Designing a minibinder against a Xanthomonadales protein tyrosine phosphatase

The target is a protein tyrosine phosphatase from Xanthomonadales, or possibly one domain of it.

Target sequence: MIKTSQSHPLQIAELPIGNNGGAVGITFAPGKQQANARTGSWNRDIDTDLATICSWGASHLVSLIEPWEFEELQISELPNRATLFGLQWHGLPIADGAAPDAGFLLAWSTLGPSLSKALLGGKKVVIHCKGGLGRAGTVACMLLIDSGAITTQNDVIREVRRVRPGALETLEQENFVLNWGTKF

The starting binder is a helical protein of 89 residues: SLTLSQQVMALMRDAGELVASGGLSKKLYKKLYKMMNEVSERAAGSALYKAFVINFLQFLIIEAKKLGTKLAKKIIKRAEELIEELRSN

Here is the predicted structure of the unmutated complex.
């Protein structure tokens, strides 16, 4: 069975931040083309999925997949199309199954505080990776901790897994979040 | 005339002066320079790699805005002009 953006509308797992309407949303790769996934094939439409992201109220889209994954998933136009929809697109690649590395964290020293400020100011941010579970769940935890929305690392993992079952796919990702202490 | 890669990397080299003035982190500059060098070579023929060049120019702009110096304002303006050019092509 081939699943499309029409037959299976993009699902955004929502994590509220602050008291001004801000939220982080977790989803899988918008527009992805993926043969032989566990449950079948995906033939998604980038513009349809971006419209869903905008309708949810996002102003930012963060892509955690590596450049070659854009090509593999046939979504190389996603960053440009996101900008045309009025989203601020950010690319912060993380290797599949891995935690953020030192290079990511240097870039995060710039982007992380900016996103936290936007979230606390009432903006919404969508974070995606390939499946919307491991990498996206990890970074969602980082933002919840950085913004002060959730104060303990075990609580943040539990909450992200409540809205997105299966989030944080590897021990490396879980351990990274348990040791993430920029605000604690 | 300079290629896109040459224009981007010339801007990045000039942004190194923000490190010398003590305002921009040396570690952050070195990482941005390396990432930009990797993507700019591929950007002329790829909308994806143009998007990553824009992405890293935006990181530079965010950091430069924290400084408030005349040099930082010049770097910001050049970066914004490059972004506009990249989005037009």
């Amino acid at each position: 069975m081939i699943k499309t953006s029409q037959s299976h509308p993009l699902q955004i797992a929502e994590l509220p931040i602050g008291n001004n309407g801000g939220a982080v949303g977790i989803t899988f790769a918008p527009g992805k083309q993926q043969a032989n996934a566990r449950t079948g094939s995906w033939n998604r439409d980038i513009d349809t999925d971006l419209a869903t992201i905008c309708s949810w109220g996002a102003s930012h889209l963060v892509s955690l997949i590596e450049p070659w994954e854009f090509e593999e998933l046939q979504i190389s136009e996603l960053p440009n199309r996101a900008t045309l929809f009025g989203l601020q697109w950010h690319g912060l690649p993380i290797a599949d199954g891995a935690a953020p590395d030192a290079g990511f964290l240097l870039a995060w020293s710039t982007l992380g505080p900016s996103l936290s400020k936007a979230l606390l100011g009432g903006k919404k941010v969508v974070i995606h990776c390939k499946g919307g579970l491991g990498r996206a769940g990890t970074v969602a935890c980082m933002l919840l901790i950085d913004s002060g929305a959730i104060t303990t690392q075990n609580d943040v993992i539990r909450e992200v897994r409540r809205v997105r079952p299966g989030a944080l796919e590897t021990l490396e990702q879980e351990n990274f979040v348990l040791n993430w202490g920029t605000k604690f | 005339s300079l290629t896109l890669s040459q224009q981007v990397m010339a801007l990045m080299r000039d942004a190194g002066e923000l490190v010398a003035s003590g305002g921009l982190s040396k570690k952050l500059y070195k990482k941005l320079y390396k990432m930009m060098n990797e993507v700019s070579e591929r950007a002329a023929g790829s909308a994806l790699y143009k998007a990553f060049v824009i992405n890293f120019l935006q990181f530079l702009i965010i950091e430069a805005k924290k400084l408030g110096t005349k040099l930082a304002k010049k770097i910001i303006k050049r970066a914004e002009e490059l972004i506009e050019e990249l989005r037009s092509n």

The site on the target runs from a hydrophobic patch at P67, F70 and P79, across a strand carrying W89 and G91 and the nearby P93, to a helix bearing G103, L106, A107 and T110. The starting binder meets it mainly through helix 3.

All structures are computed, and each gain or loss of binding is likewise a prediction rather than a measurement. Each step mutates the parent sequence, meaning the best design so far, and is compared with it.

Step 1. N55A and F59V shorten two side chains on binder helix 3. N55 rests on target W89 and G91 and hydrogen-bonds to the G91 backbone, while F59 lies against target L92, A107 and L111. Per the model, binding moves sharply downward, and the parent stays. The variant has no dependable pose. Alanine cannot make the side-chain hydrogen bond, which may matter, but either mutation could be responsible.

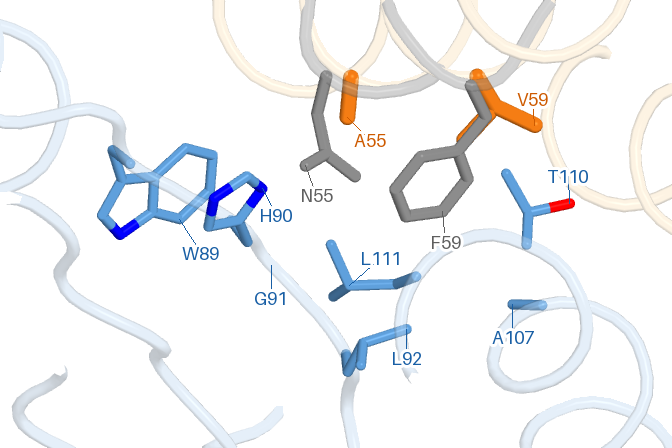
N55A and F59V on the parent's pose near target W89, G91 and A107, with old side chains gray, new ones orange and target residues blue. Here and below, any dashes link polar atoms that lie close in one sampled model; the text counts only contacts that most of the models share.

Step 2. N55H alone replaces the binder asparagine that touches target W89 and bonds to the G91 backbone. One would expect this variant to bind far more weakly than the parent. Its placement is uncertain, but a histidine ring is plausibly too bulky, or wrongly angled, to meet the strand as the small amide does.

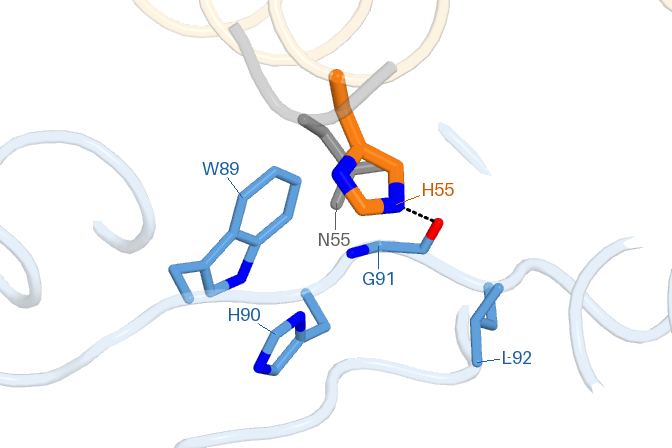
N55H beside target W89, H90, G91 and L92.

Step 3. A51G and F52L alter binder helix 3, where A51 touches target P79 and F52 nestles among target P67, F70, W89, G91 and P93. In predicted binding, the advantage goes to the parent by a wide margin. No reliable complex emerges. Leucine may fill the hydrophobic hollow less fully than a flat ring, and glycine may loosen the helix.

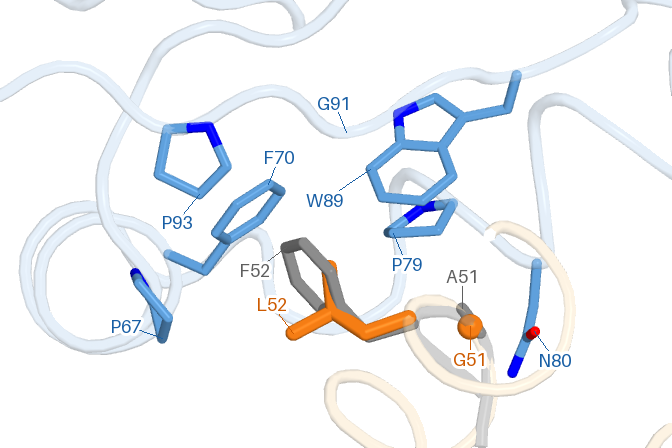
A51G and F52L with target P67, F70, P79 and W89.

Step 4. L48F and A51S change binder helix 3 where L48 contacts target P67, F70 and P79, and A51 shares P79. The pair greatly weakens predicted affinity. The new contacts cannot be read with confidence, though a larger ring could crowd this nonpolar patch and a hydroxyl could be costly to bury there.

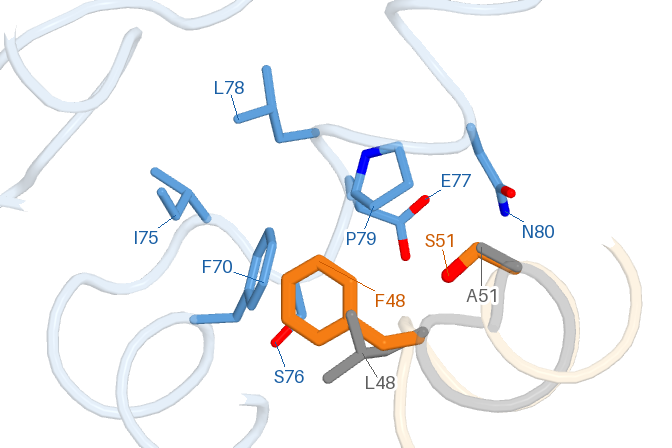
L48F and A51S on the parent's pose near target F70, S76 and P79.

Step 5. F59N and E63A lie farther along binder helix 3. F59 covers target L92, A107 and L111, and E63 touches and hydrogen-bonds to target T110. Modelled binding moves sharply upward, and this variant becomes the parent sequence. The binder shifts, setting N59 against target L106 and A107, with A63 just grazing L106. Binder L28 gains contact with target A102, and binder K31 leaves target L106 and forms a salt bridge with target D101. Binder A51 and N55 lose target P79 and W89, respectively. Smaller side chains may let the binder settle more favorably, although neither mutation can be credited alone.

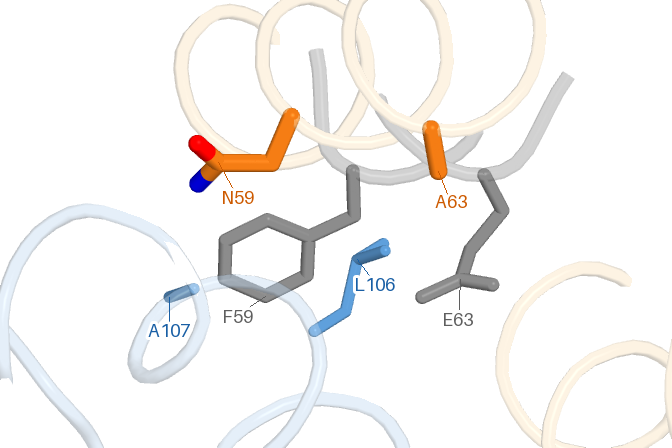
F59N and E63A near target L106 and A107, with the earlier binder laid onto the variant's pose.

Step 6. K27E and L28F sit on binder helix 2, where K27 skims target A102 and L28 leans on A102 and L106. One would expect much weaker binding than the parent's. E27 now contacts target A102, and F28 meets target G103 and L106. These contacts do not explain the loss, though a negative charge near target D101 could be unfavorable.

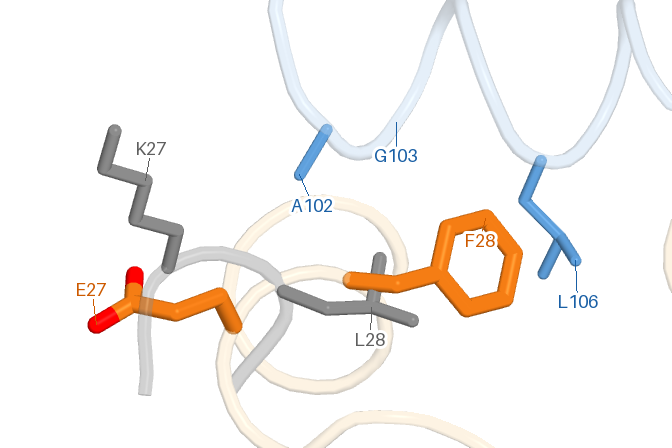
K27E and L28F with target A102, G103 and L106.

Step 7. L28M changes the binder's contact with target A102 and L106, and F52I replaces its ring in the hollow around target F70 and W89. The predicted advantage lies heavily with the parent. The variant cannot be placed reliably. Isoleucine branches close to the backbone and probably cannot reach as far as phenylalanine, though methionine may also contribute.

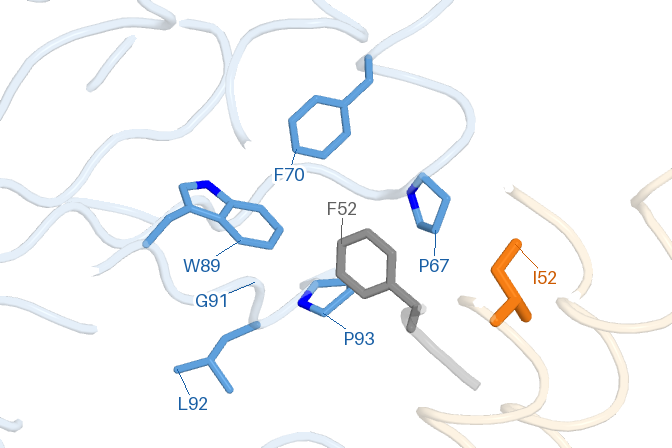
F52I on the parent's pose among target P67, F70, W89 and P93.

Step 8. L48A and F56Y both fall on binder helix 3, where L48 rests on target F70, and F56 on target G103 and L106. Together they greatly weaken computed affinity. With no trustworthy pose, the reasons are tentative: alanine offers less hydrophobic surface, and tyrosine adds a hydroxyl that may find no partner.

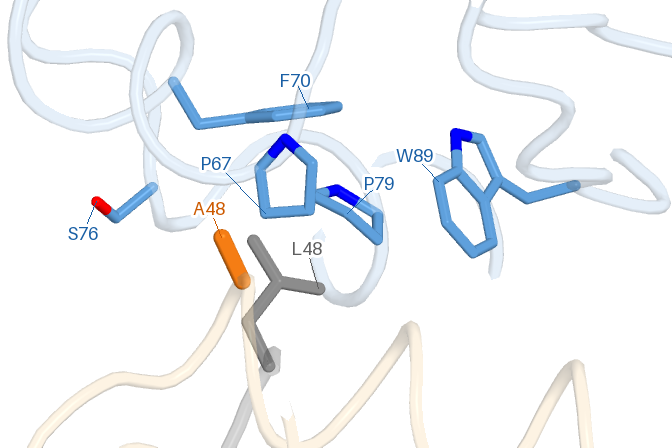
L48A near target P67, F70 and P79.

Step 9. F52Y and F56Q replace the binder phenylalanines facing the target's hollow and its G103 and L106, respectively. Per the model, binding falls far below the parent's. The complex is poorly defined. Both mutations bring polar groups to largely nonpolar surfaces, where shedding water may cost more than it returns.

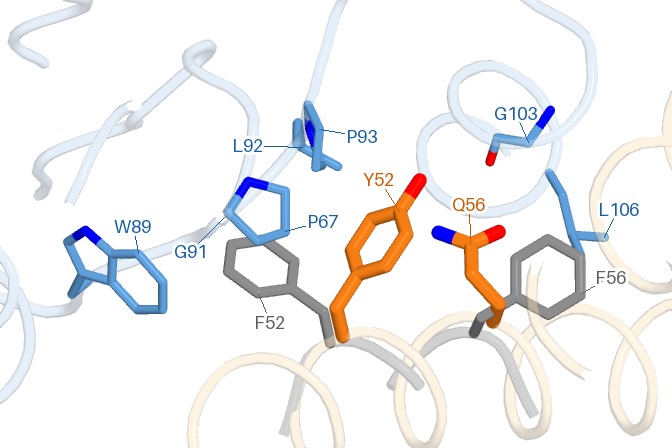
F52Y and F56Q on the parent's pose near target W89, P93, G103 and L106.

Step 10. R42A on binder helix 2 and N55Y on helix 3 replace residues that only brush target W68 and G91, respectively. The variant is expected to bind much more weakly. A42 has no consistent contact, and Y55 lies on target P93. As the pose shifts, binder L28 loses target A102 and binder Y49 loses target P67. The bulky tyrosine may displace the binder, in keeping with step 2, but its effect is not isolated.

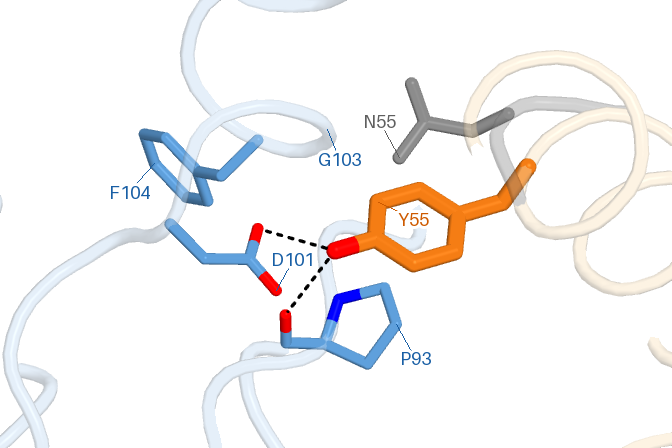
N55Y near target P93, D101 and G103, with the parent laid onto the variant's pose.

Step 11. L48F and F52M change the binder leucine on target F70 and the neighboring ring in the hollow. Predicted binding strongly favors the parent. No convincing pose results, which suggests that a ring one helical turn away does not make up for a flexible chain at position 52.

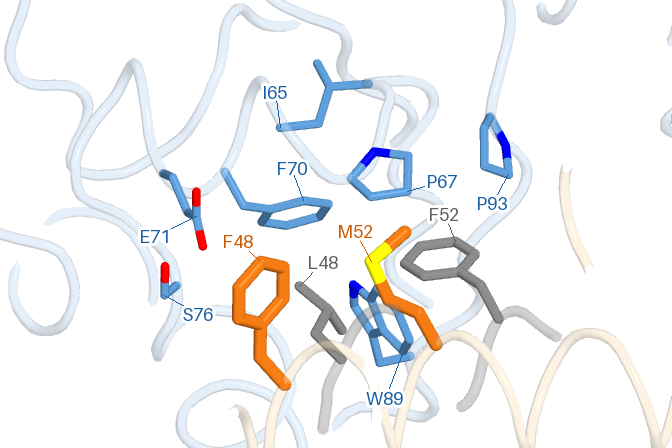
L48F and F52M with target P67, F70, W89 and P93.

Step 12. L28G and N59G remove binder side chains that contact the target helix, L28 at A102 and L106, and N59 at L106 and A107. This pair severely weakens predicted affinity. The binder's position is unresolved, but glycine offers little packing surface and may destabilize both binder helices.

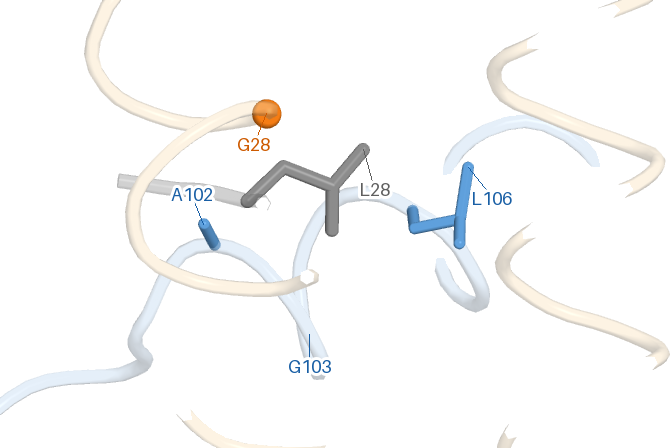
L28G on the parent's pose near target A102, G103 and L106.

Step 13. S46M alters a binder loop residue in faint contact with target E71, while L48F enlarges the leucine on target F70. Modelled binding moves steeply downward. Again there is no dependable pose. Every variant containing L48F has fared poorly, hinting at limited room, although each carries a second mutation.

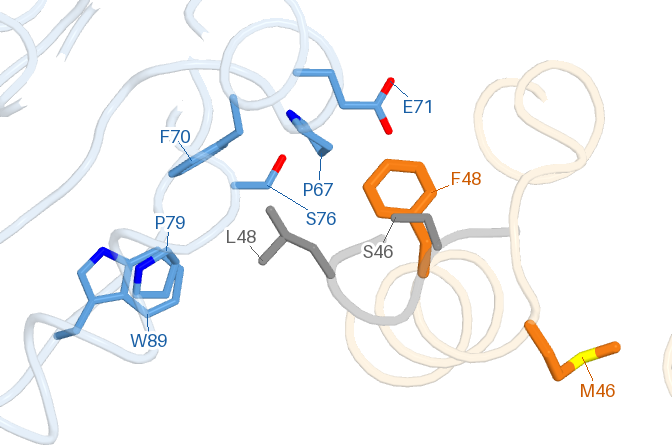
S46M and L48F on the parent's pose near target F70, E71 and S76.

Step 14. N59P alone replaces the binder asparagine lying against target L106 and A107. One would expect far weaker binding than the parent's. The pose shifts, and P59 keeps only target L106. Proline lacks the backbone amide hydrogen that a helix relies on, so it probably distorts helix 3.

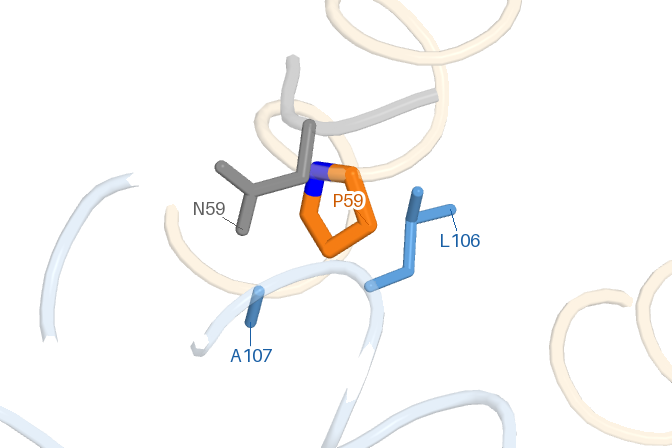
N59P beside target L106 and A107.

Step 15. K27L changes the binder lysine that grazes target A102, and Y49W changes the helix 3 tyrosine resting on target P67. The parent holds a large predicted advantage. The variant's contacts are uncertain. Tryptophan may be too large beside that proline, or the lost positive charge may matter.

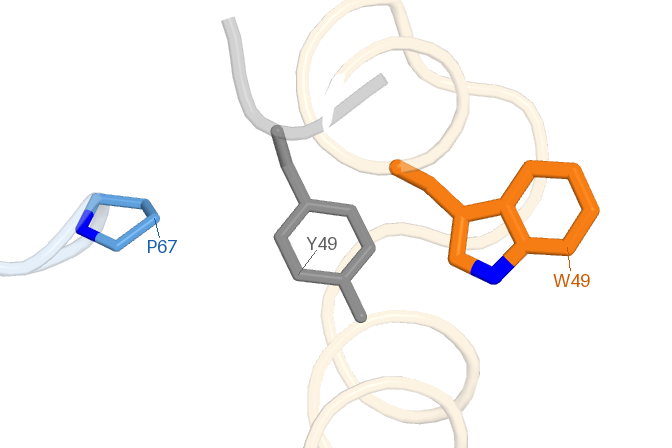
Y49W on the parent's pose beside target P67.

Step 16. L28Y and N59L replace binder residues facing the target helix, L28 at A102 and L106, and N59 at L106 and A107. The combination greatly lowers computed affinity. Y28 touches target L106 and hydrogen-bonds to target T110, while L59 touches target A107. The contacts give no clear reason for so large a loss, and they show that a new hydrogen bond need not mean a better design.

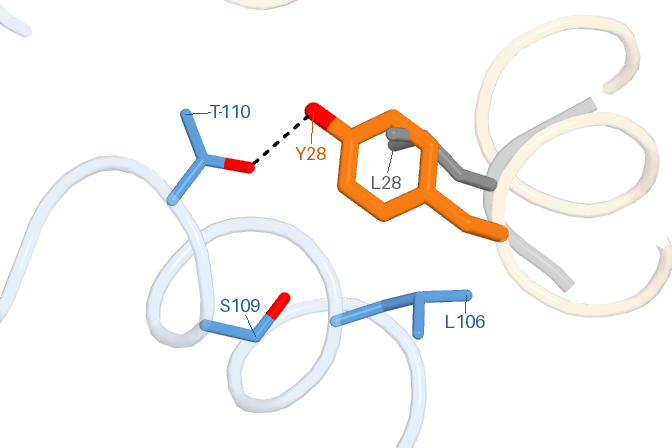
L28Y near target L106, S109 and T110, with the parent laid onto the variant's pose.

Step 17. A15G alters a binder helix 1 residue with no consistent target contact, and L28K replaces the leucine on target A102 and L106. Per the model, binding moves upward, and both mutations join the parent sequence. G15 remains off the interface, and K28 keeps target A102. In the shifted pose, binder Y29 meets target A102, G103 and L106, while binder K31 loses its salt bridge to target D101. Lysine may suit an interface edge, where its charge can stay in water, but A15G could also contribute through the binder's own packing.

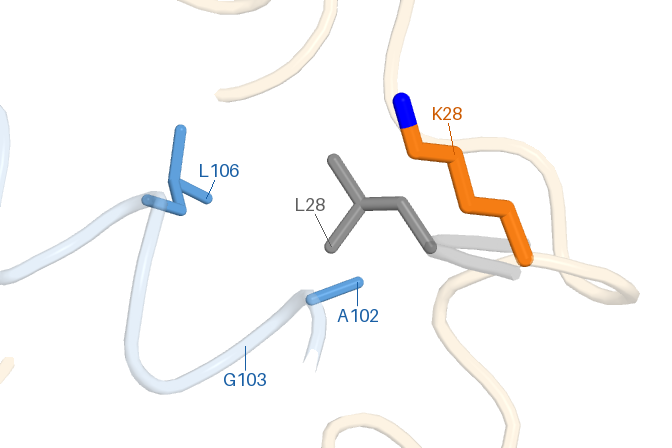
L28K with target A102, G103 and L106.

Step 18. L24K replaces a binder loop leucine that lightly touches target L106. One would expect tighter binding, and the variant becomes the parent sequence. K24 makes no lasting target contact, yet the pose shifts again. Binder S5 on helix 1 now meets target P67 and W68 and hydrogen-bonds to the W68 backbone. Binder K28 loses target A102, and binder Y29 loses target A102 and G103. The benefit seems indirect, perhaps because a lysine that prefers water favors an orientation that engages helix 1.

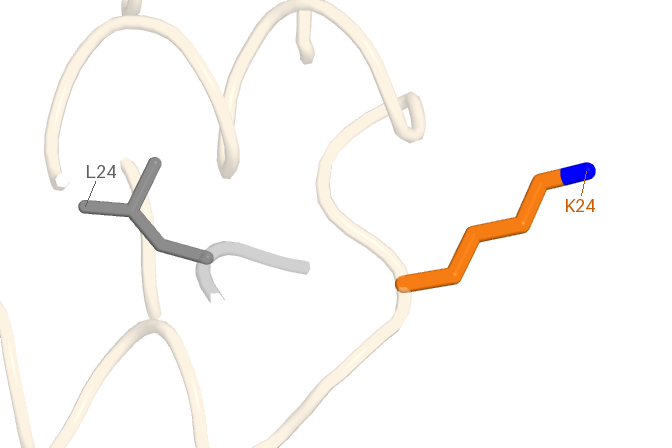
L24K, with the earlier binder laid onto the variant's pose and no target residue near enough to draw.

The best design comes from step 18 and carries A15G, L24K, L28K, F59N and E63A. It is predicted to bind far better than the starting binder, and its interface is modelled with confidence.

Final sequence: SLTLSQQVMALMRDGGELVASGGKSKKKYKKLYKMMNEVSERAAGSALYKAFVINFLQNLIIAAKKLGTKLAKKIIKRAEELIEELRSN

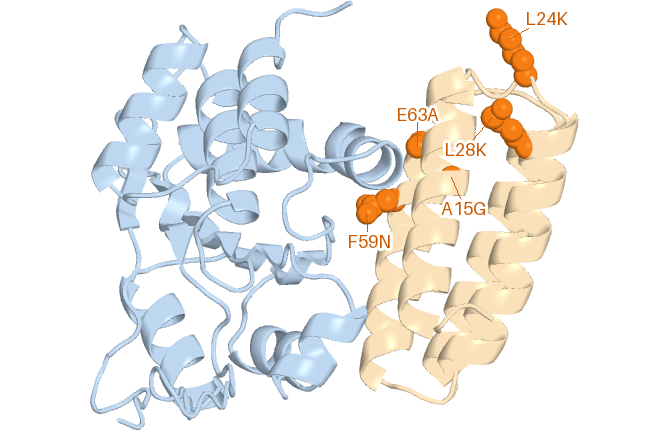
The whole final complex, with the target pale blue, the binder pale orange and side chains that differ from the start as orange spheres.

The predictions favor a binder anchored by helix 3. Its F52 ring fills the hollow formed by target P67, F70, W89, G91 and P93, and its small N55 amide bonds to the target G91 backbone. Binder L48 supplies a medium-sized aliphatic chain for target F70, S76 and P79, A51 fits against target W89, and Y49 covers target P67 while hydrogen-bonding to target E71. Toward the target helix, the favored combination is compact N59 on A107 and small A63 on L106, with hydrophobic I62 on T110.

Binder helix 1 adds support that these steps leave untested: S5 at target P67 and W68, V8 at P67, M9 at E66 and P93, M12 at P93, and V19 at L106. Outside the final interface, the predictions favor lysine at binder position 24 and, together with G15, at 28.

The clearest things to avoid are histidine at binder position 55 and proline at 59, each tested alone. The predictions also disfavor every variant that replaces binder L48, Y49, A51, F52 or F56, although those mutations always come in pairs and their separate costs are unknown.